# Designing a minibinder against a TnsA-like endonuclease

The target is the TnsA-like endonuclease subunit of a heteromeric transposase from Nocardiaceae, or possibly one domain of it. The binder is a helical miniprotein of 69 residues.

Target sequence: MDGAFVRVRNEVGGLSTVPLRAVCVEHLVGLVPVRSLTWYSGQRSFPGWYWSSTMRAHVQYDSRIELSRLLIADFDPSVEEIVAQPFQLVERHDSVVVRRQIPDFLLVHSDRTVTVVNVKTPEALVDEGVRSTFDWVTAALATCRWRHEVWTGADPVLLANVRFLAGFRRPHHRQELLASVAREGPGHTVTEVERMLGNRSNWREIRPAVFHLLWRHILHASLDEPLSAAALLLGEAST

Starting binder: SRLEEVADFRVETYERMLRGGNEEAIVRLLADSDDPRELAAELAERSPELKRLIEREDFRRRVEEAIRR

In silico complex, binder last:
Amino acid sequence: MDGAFVRVRNEVGGLSTVPLRAVCVEHLVGLVPVRSLTWYSGQRSFPGWYWSSTMRAHVQYDSRIELSRLLIADFDPSVEEIVAQPFQLVERHDSVVVRRQIPDFLLVHSDRTVTVVNVKTPEALVDEGVRSTFDWVTAALATCRWRHEVWTGADPVLLANVRFLAGFRRPHHRQELLASVAREGPGHTVTEVERMLGNRSNWREIRPAVFHLLWRHILHASLDEPLSAAALLLGEAST
Amino acid sequence: SRLEEVADFRVETYERMLRGGNEEAIVRLLADSDDPRELAAELAERSPELKRLIEREDFRRRVEEAIRR
């Protein structure tokens, strides 16, 4: 086994092959996604584009389940970089490619760790070939001390709440209002904050500001239950 | 169901914004959603008020333009 290699998009837009251990993660950020080297007529309806607050740029996704994982990554305060289809992982034996796989995402965390994400439905994971490929991916990434995540979904209520909050992720709220909501919101419900800070000119802006601050983790609320106007807002924890 | 509670809260949030006279905020929220067309269909199904807004051709054009930004 010659070890794992990756095919990455180089600075001039072509693909180059390097040993996995030689990958510079910083060079992956900002490159265009590695696309399938072969297009088939049955593979379409996507890609879609998601504007990521983490990246301040659009990130491509190729399915609804990929978009769900992307939403969670974008909401996760520990994630600092999100790269779609970062490379094609390749295994060679006697210079012949015997396995290949394009991960769906690569995540760089605030503690500098790297997670490579493959997204599959539980139904697709029944296939032994899929599981065998992912076992190989896990083993290959472990040589770089990179984590492999095979993601199949999240709690539906949590995901619905994150999807709701994502509508407010763009930074176009008034800074004075955000500061007031951040200062006065902890210990109160969404409704109470609206009543405390609302006036004739700004009342329609209070809830969007609350939801934006929840997205940014400046305010917190329970996401294990449906968000509502009765949700209790908490400030940043002592960390 | 609990998922319907989240959906209801989303509808209420959009309805309050519409009543505040801010169509542009609704355009942005739809365009920034994870699936603008699915969200628009859900809002129209659950709210006659939002349905009337979404059925306007000029409003749909504004959303489509915002998605591309």
């Amino acid at each position: 086994m010659d070890g794992a290699f990756v095919r990455v998009r180089n600075e001039v837009g072509g693909l180059s092959t390097v040993p996995l251990r030689a990958v510079c993660v910083e060079h992956l950020v900002g490159l265009v996604p590695v696309r399938s080297l072969t297009w088939y007529s049955g593979q379409r309806s996507f890609p879609g584009w998601y504007w990521s607050s983490t990246m301040r740029a659009h990130v491509q996704y190729d399915s609804r389940i990929e978009l769900s994982r992307l939403l969670i990554a974008d909401f996760d305060p520990s994630v600092e970089e999100i790269v779609a289809q970062p490379f094609q992982l390749v295994e060679r034996h006697d210079s012949v490619v015997v396995r290949r796989q394009i991960p769906d995402f690569l995540l760089v965390h605030s503690d500098r760790t790297v997670t490579v994400v493959n997204v599959k439905t539980p139904e697709a994971l029944v296939d032994e070939g899929v599981r065998s490929t992912f076992d190989w991916v896990t083993a290959a990434l472990a040589t770089c001390r990179w984590r492999h995540e095979v993601w199949t979904g999240a709690d539906p209520v949590l995901l619905a709440n994150v999807r709701f909050l994502a509508g407010f992720r763009r930074p176009h709220h008034r800074q004075e209002l955000l500061a007031s909501v951040a200062r006065e919101g902890p210990g109160h419900t969404v409704t109470e904050v609206e009543r405390m800070l609302g006036n004739r000119s700004n009342w329609r802006e209070i809830r969007p500001a609350v939801f934006h601050l929840l997205w940014r983790h400046i305010l917190h609320a329970s996401l294990d239950e449906p968000l509502s106007a009765a949700a209790l807002l908490l400030g940043e924890a002592s960390t | 169901s609990r998922l319907e509670e989240v959906a209801d809260f989303r509808v209420e949030t959009y309805e309050r914004m519409l009543r505040g006279g801010n169509e542009e905020a609704i355009v942005r929220l739809l365009a920034d959603s994870d699936d603008p067309r699915e969200l628009a269909a859900e809002l129209a199904e659950r709210s006659p008020e939002l349905k009337r807004l979404i059925e306007r051709e000029d409003f749909r054009r504004r959303v489509e333009e915002a998605i591309r930004r």

The target's site is mostly helices and loops. It mixes nonpolar residues, such as V157, F164, F168, W203 and P226, with charged ones, such as R64, R163, E194, R204 and R207.

All structures and binding effects here, however plausible, are computed rather than measured. Each design adds swaps to the running best and is compared with it, beginning with the starting binder.

## 1. R10E/E38D

Problem: Is R10E/E38D harmful or helpful to the complex?

Solution: Harmful, the prediction says, so the starting binder stays. Binder position 10, in helix 1, lies against target F164 either way. In helix 3, binder E38 forms a salt bridge with target R64, while D38 finds no lasting partner. That loss may contribute, but the swaps are not tested separately.

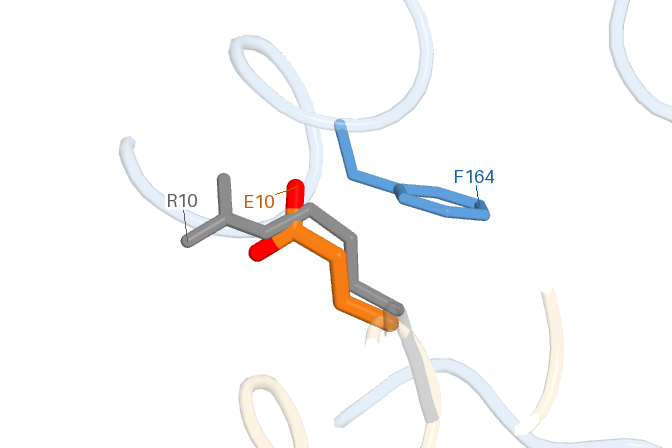
R10E beside target F164, with the old side chain gray, the new one orange and the target's residues blue. Throughout, dashed lines are the polar contacts of just the one model drawn; a bond that most other predictions lack is treated as absent in the text.

## 2. R16L

Problem: Suppose R16L is introduced. What happens to binding?

Solution: Little change is predicted, and R16 stays. This helix 1 arginine pairs with target E194 but sits near the like charge of target R207. Leucine gives up both attraction and repulsion and rests against target W203 and R207, while binder T13 gains a hydrogen bond to R207. Gains and losses may cancel.

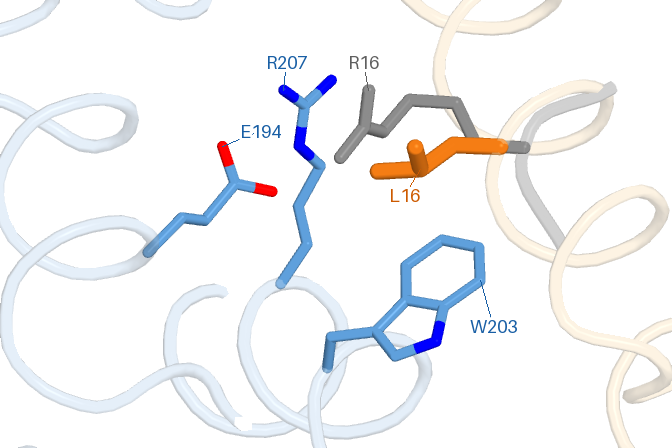
R16L with target E194, W203 and R207.

## 3. V6I/N22D

Problem: Is the V6I/N22D variant a weaker or stronger partner?

Solution: Stronger, by prediction, and it becomes the running best. In helix 1, isoleucine keeps valine's contacts with target A160 and P226 and also reaches V157. Binder loop position 22 only grazes target R204 before and after, though binder G20 gains a backbone hydrogen bond to it. Fuller nonpolar packing or an acid near the arginine could each help.

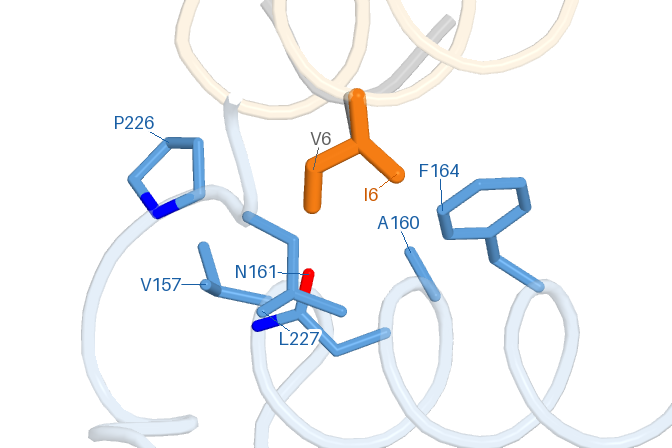
V6I among target residues including V157, A160 and P226.

## 4. M17F/G20A

Problem: Does M17F/G20A harm or help the complex?

Solution: It is predicted to help, and both helix 1 swaps carry forward. Methionine touches target P208, whereas the phenylalanine ring also meets R204. Alanine trades glycine's backbone hydrogen bond to R204 for contact with target W203, and binder D22 now forms a salt bridge with R204. Alanine also generally steadies a helix, but neither swap can claim the gain alone.

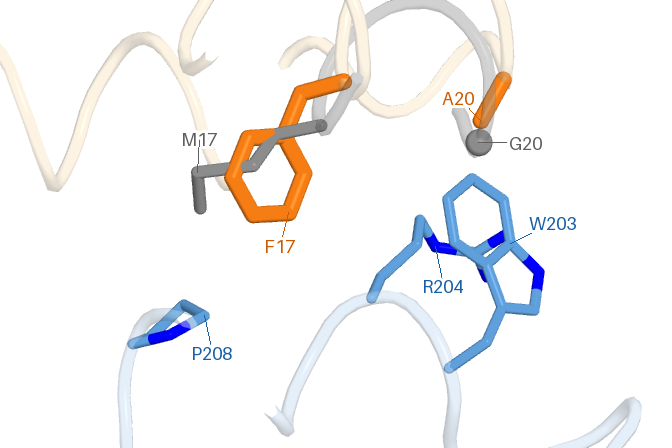
M17F/G20A with target W203, R204 and P208.

## 5. R10E/R16E

Problem: Suppose we introduce R10E/R16E. How does binding respond?

Solution: It is expected to weaken greatly, so both swaps are dropped. Binder E10 still touches target F164 and removes a positive charge near R163. Binder E16 pairs with target R207 but now faces E194 as a like charge. Salt bridges from binder E12 to target R207 and binder D35 to target R64 also vanish. These costs may outweigh the new pairing.

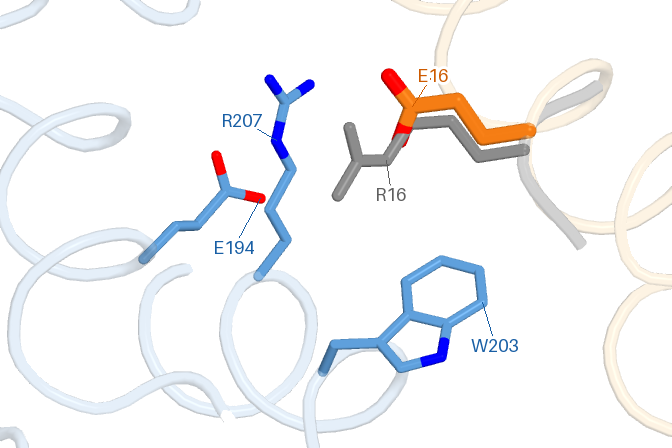
R16E with target E194, W203 and R207.

## 6. R16Q/D22L

Problem: Does R16Q/D22L make a weaker or stronger partner?

Solution: A far weaker one in the model, and the running best stands. Glutamine only brushes target E194 and R207, and leucine touches target R204 without pairing with its charge. The salt bridges at both positions disappear, as does that between binder E12 and target R207. Lost charge pairing is a plausible cause.

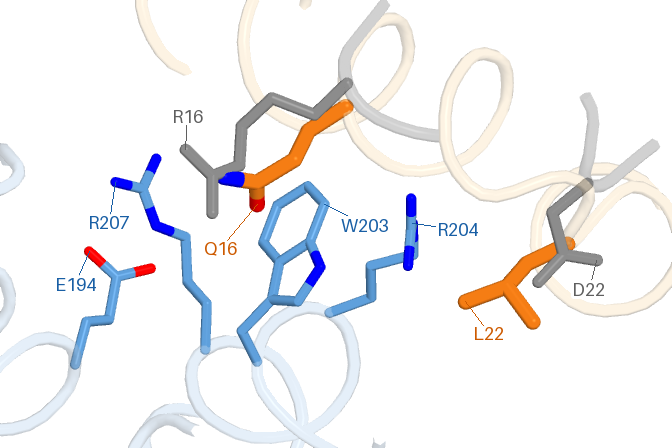
R16Q/D22L with target E194, W203, R204 and R207.

## 7. R2Q/F9L

Problem: Is R2Q/F9L harmful or helpful at this interface?

Solution: Harmful, as computed, so neither helix 1 swap is kept. Glutamine stays against target V157 and P226 but loses arginine's hydrogen bond to the D224 backbone. Binder F9 nestles among target F164, F211, L227, S228 and A229, and leucine no longer reaches A229. The smaller side chain may underfill this pocket.

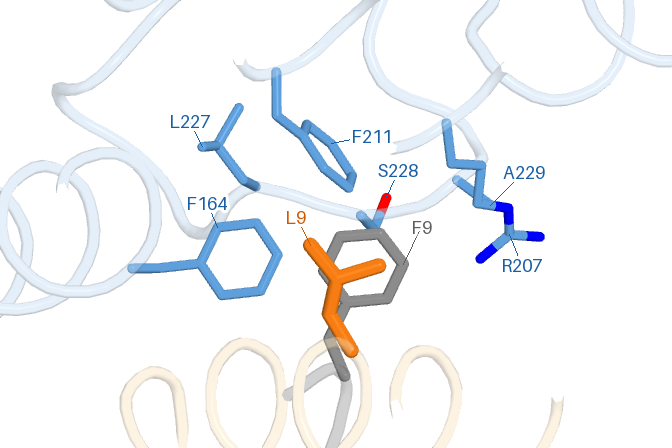
F9L among target residues including F164, F211 and A229.

## 8. R2T/F9M

Problem: Suppose the binder carries R2T/F9M. What becomes of binding?

Solution: It is predicted to weaken, and the design is set aside. Threonine loses the bond to target D224 and scarcely meets V157 and P226. Methionine, like leucine, misses target A229. Binder L3 and E5 also lose touch with target P156 and P226, respectively. The pocket may prefer a broad ring, although position 2 changes too.

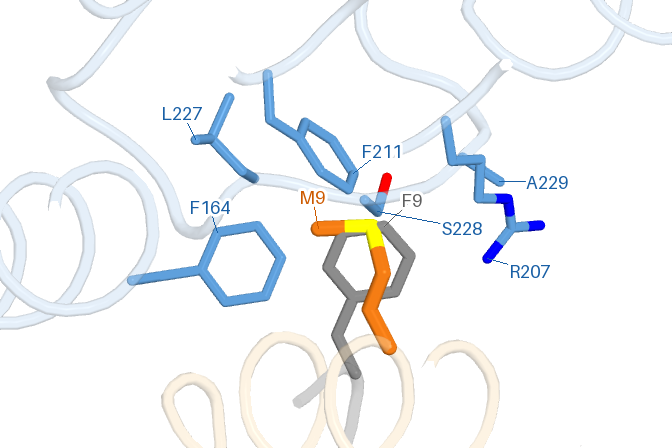
F9M among target residues including F164, F211 and A229.

## 9. L3Y/D32Q

Problem: Is L3Y/D32Q a weaker or stronger partner for the target?

Solution: Weaker, the model suggests, so we keep the running best. Tyrosine touches target A160 in place of leucine's P156 and V157, and binder I6 shifts away from V157 and P226. In helix 2, glutamine retains aspartate's backbone bond to target R169 but loses the R170 salt bridge and H172 hydrogen bond. Either disturbance could matter.

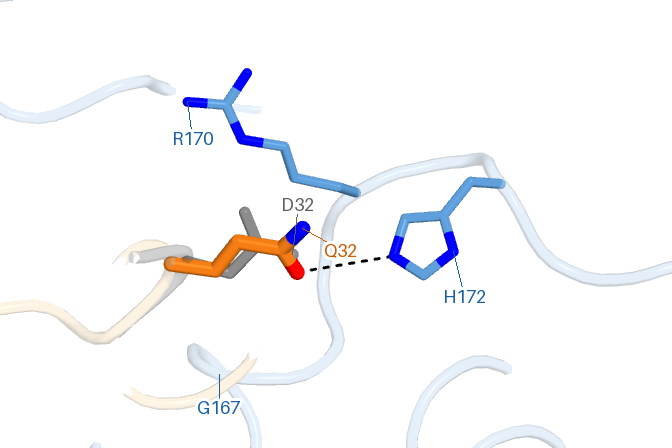
D32Q with target G167, R170 and H172.

## 10. R10D/D34L

Problem: Is the complex harmed or helped by R10D/D34L?

Solution: Severely harmed, by prediction, and the swaps are discarded. Beforehand, binder R10 lies against target F164, while loop residue D34 sits among target Y50, L67 and L71 and pairs with R163. The variant cannot be placed reliably on the target, so its contacts are unknown. Leucine cannot form that salt bridge, but this is only a possible explanation.

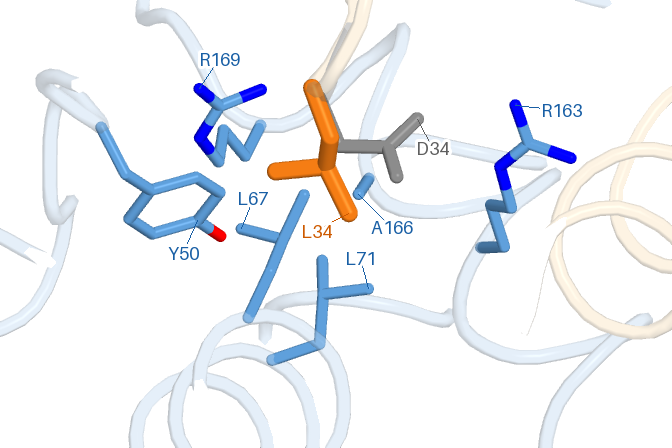
D34L, laid onto the earlier design's pose, near target Y50, L67, L71 and R163.

## 11. L3F

Problem: Suppose L3F is introduced alone. What happens to binding?

Solution: Predicted binding weakens, so L3 stays. The ring keeps target P156 but exchanges V157 for A160. Binder I6 also leaves V157 and gains target F164 and L227. The resemblance to L3Y suggests that an aromatic side chain here disturbs how the start of helix 1 sits.

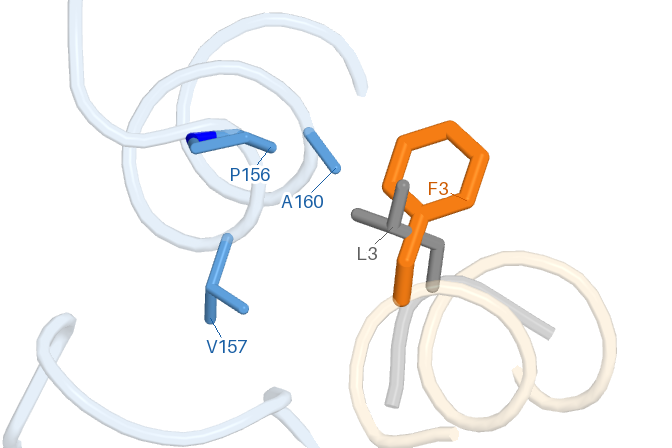
L3F with target P156, V157 and A160.

## 12. R16K/A20M

Problem: Is the R16K/A20M variant a weaker or stronger partner?

Solution: Much weaker, as modelled, and it is not kept. Lysine preserves the salt bridge to target E194 and the like charge near R207, but loses arginine's packing against R207. Methionine adds target R204 to alanine's W203 contact, and binder D34 loses target Y50. These modest changes do not readily explain so large a drop.

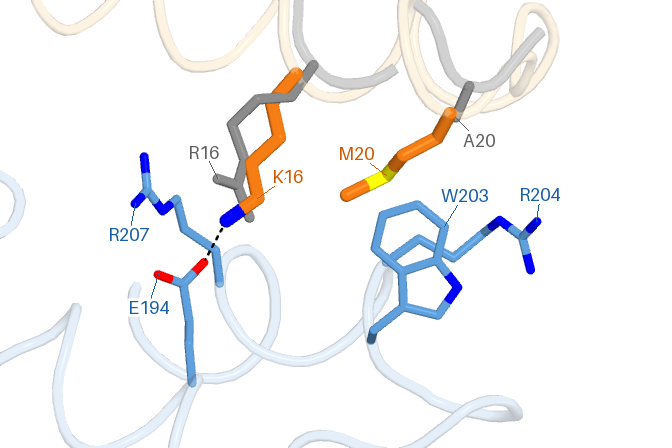
R16K/A20M with target E194, W203, R204 and R207.

## 13. R2E/E38D

Problem: Is R2E/E38D harmful or helpful to the complex?

Solution: Neither; the prediction is roughly neutral, and the running best is unchanged. Binder E2 keeps target V157 and P226 but loses the D224 hydrogen bond. Binder E38 by now pairs with target R64 and R163, and D38 retains R64. This tolerance hints that position 9 matters more than the D224 bond in designs 7 and 8.

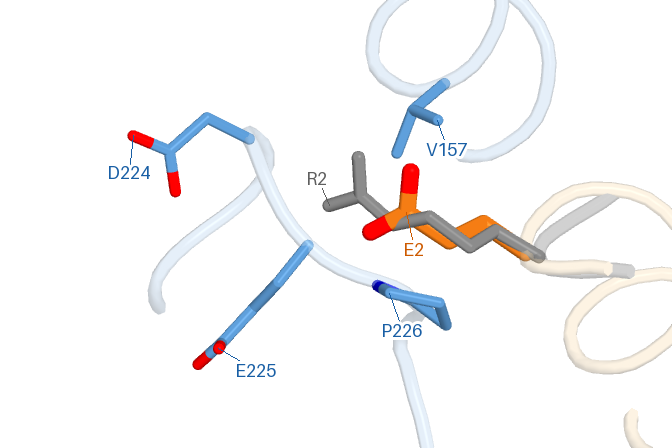
R2E with target V157, D224, E225 and P226.

## 14. F17Q/E42Q

Problem: Suppose we make F17Q/E42Q. How does binding change?

Solution: It is expected to weaken, so neither swap carries forward. Binder Q17 replaces the ring's packing against target R204 and P208 with a hydrogen bond to the R204 backbone. In helix 3, binder E42 only skims target R163, and Q42 has no stable contact. Losing the ring seems the likelier cause, though it is not isolated.

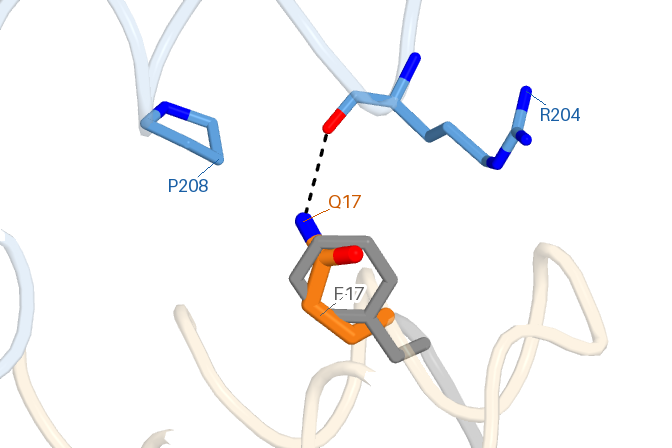
F17Q with target R204 and P208.

## 15. L29Y

Problem: Does L29Y make a weaker or stronger partner?

Solution: A stronger one, the model indicates, and it becomes the running best. In helix 2, leucine touches target F168. Tyrosine keeps that contact, reaches target P208 and forms a hydrogen bond with H173. Binder R10 also gains a hydrogen bond to the target's R163 backbone. A ring tipped with a hydroxyl seems to suit this nonpolar patch with its polar edge.

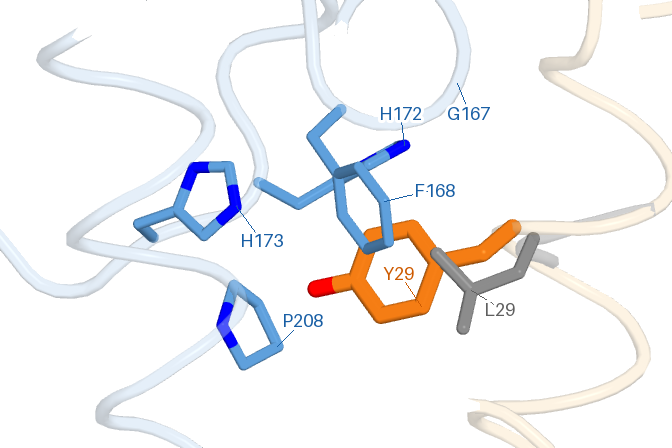
L29Y among target residues including F168, H173 and P208.

## 16. R28Q

Problem: Does R28Q harm or help the complex?

Solution: Neither, as far as the prediction shows, so R28 stays. Both side chains lean from helix 2 onto target H172, suggesting that this contact does not need a positive charge.

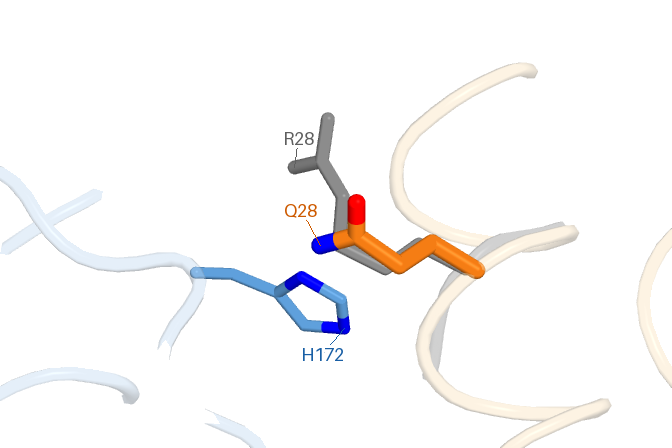
R28Q beside target H172.

## What this target wants from a binder

The overall best is design 15, which carries V6I/M17F/G20A/N22D/L29Y. It is predicted to be a far better partner than the starting binder, and its interface is modelled with confidence.

Final binder: SRLEEIADFRVETYERFLRAGDEEAIVRYLADSDDPRELAAELAERSPELKRLIEREDFRRRVEEAIRR

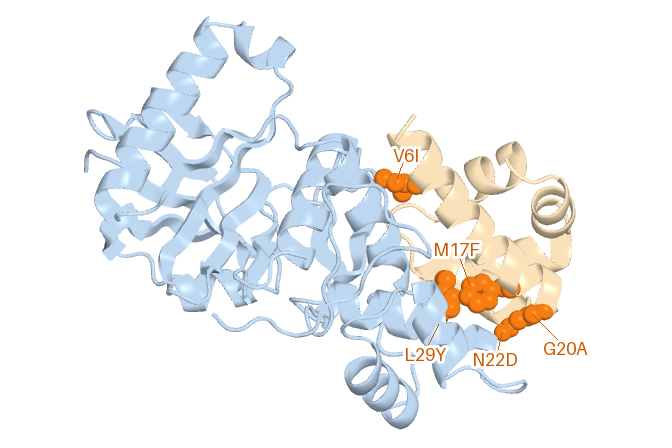
The final complex, with the target pale blue, the binder pale orange and side chains that differ from the start as orange spheres.

The predictions favor a closely fitted nonpolar face on binder helix 1: aliphatic L3 and I6 near target V157, aromatic F9 among target F164, F211 and A229, aromatic F17 against target R204 and P208, and small A20 beside target W203. In helix 2 they favor Y29 for both packing and hydrogen bonding, the only gain traced to a single swap.

Around that face, they favor acids meeting the target's arginines: binder E12 with R207, D22 with R204, D32 with R170, D34 with R163, and D35 and E38 with R64. Binder position 16 accepts arginine or leucine, both of which lie against target R207, and positions 2 and 28 show some latitude.

The predictions argue against aromatic rings at binder position 3, removing the rings at 9 or 17, and neutralizing the acids at 22, 32 or 34. Designs with an acid at 10, or with glutamate, glutamine or lysine at 16, also fare poorly, so adding negative charge is no general recipe for this arginine-rich site. Apart from L3F, these warnings come from paired swaps, and each position's share remains uncertain.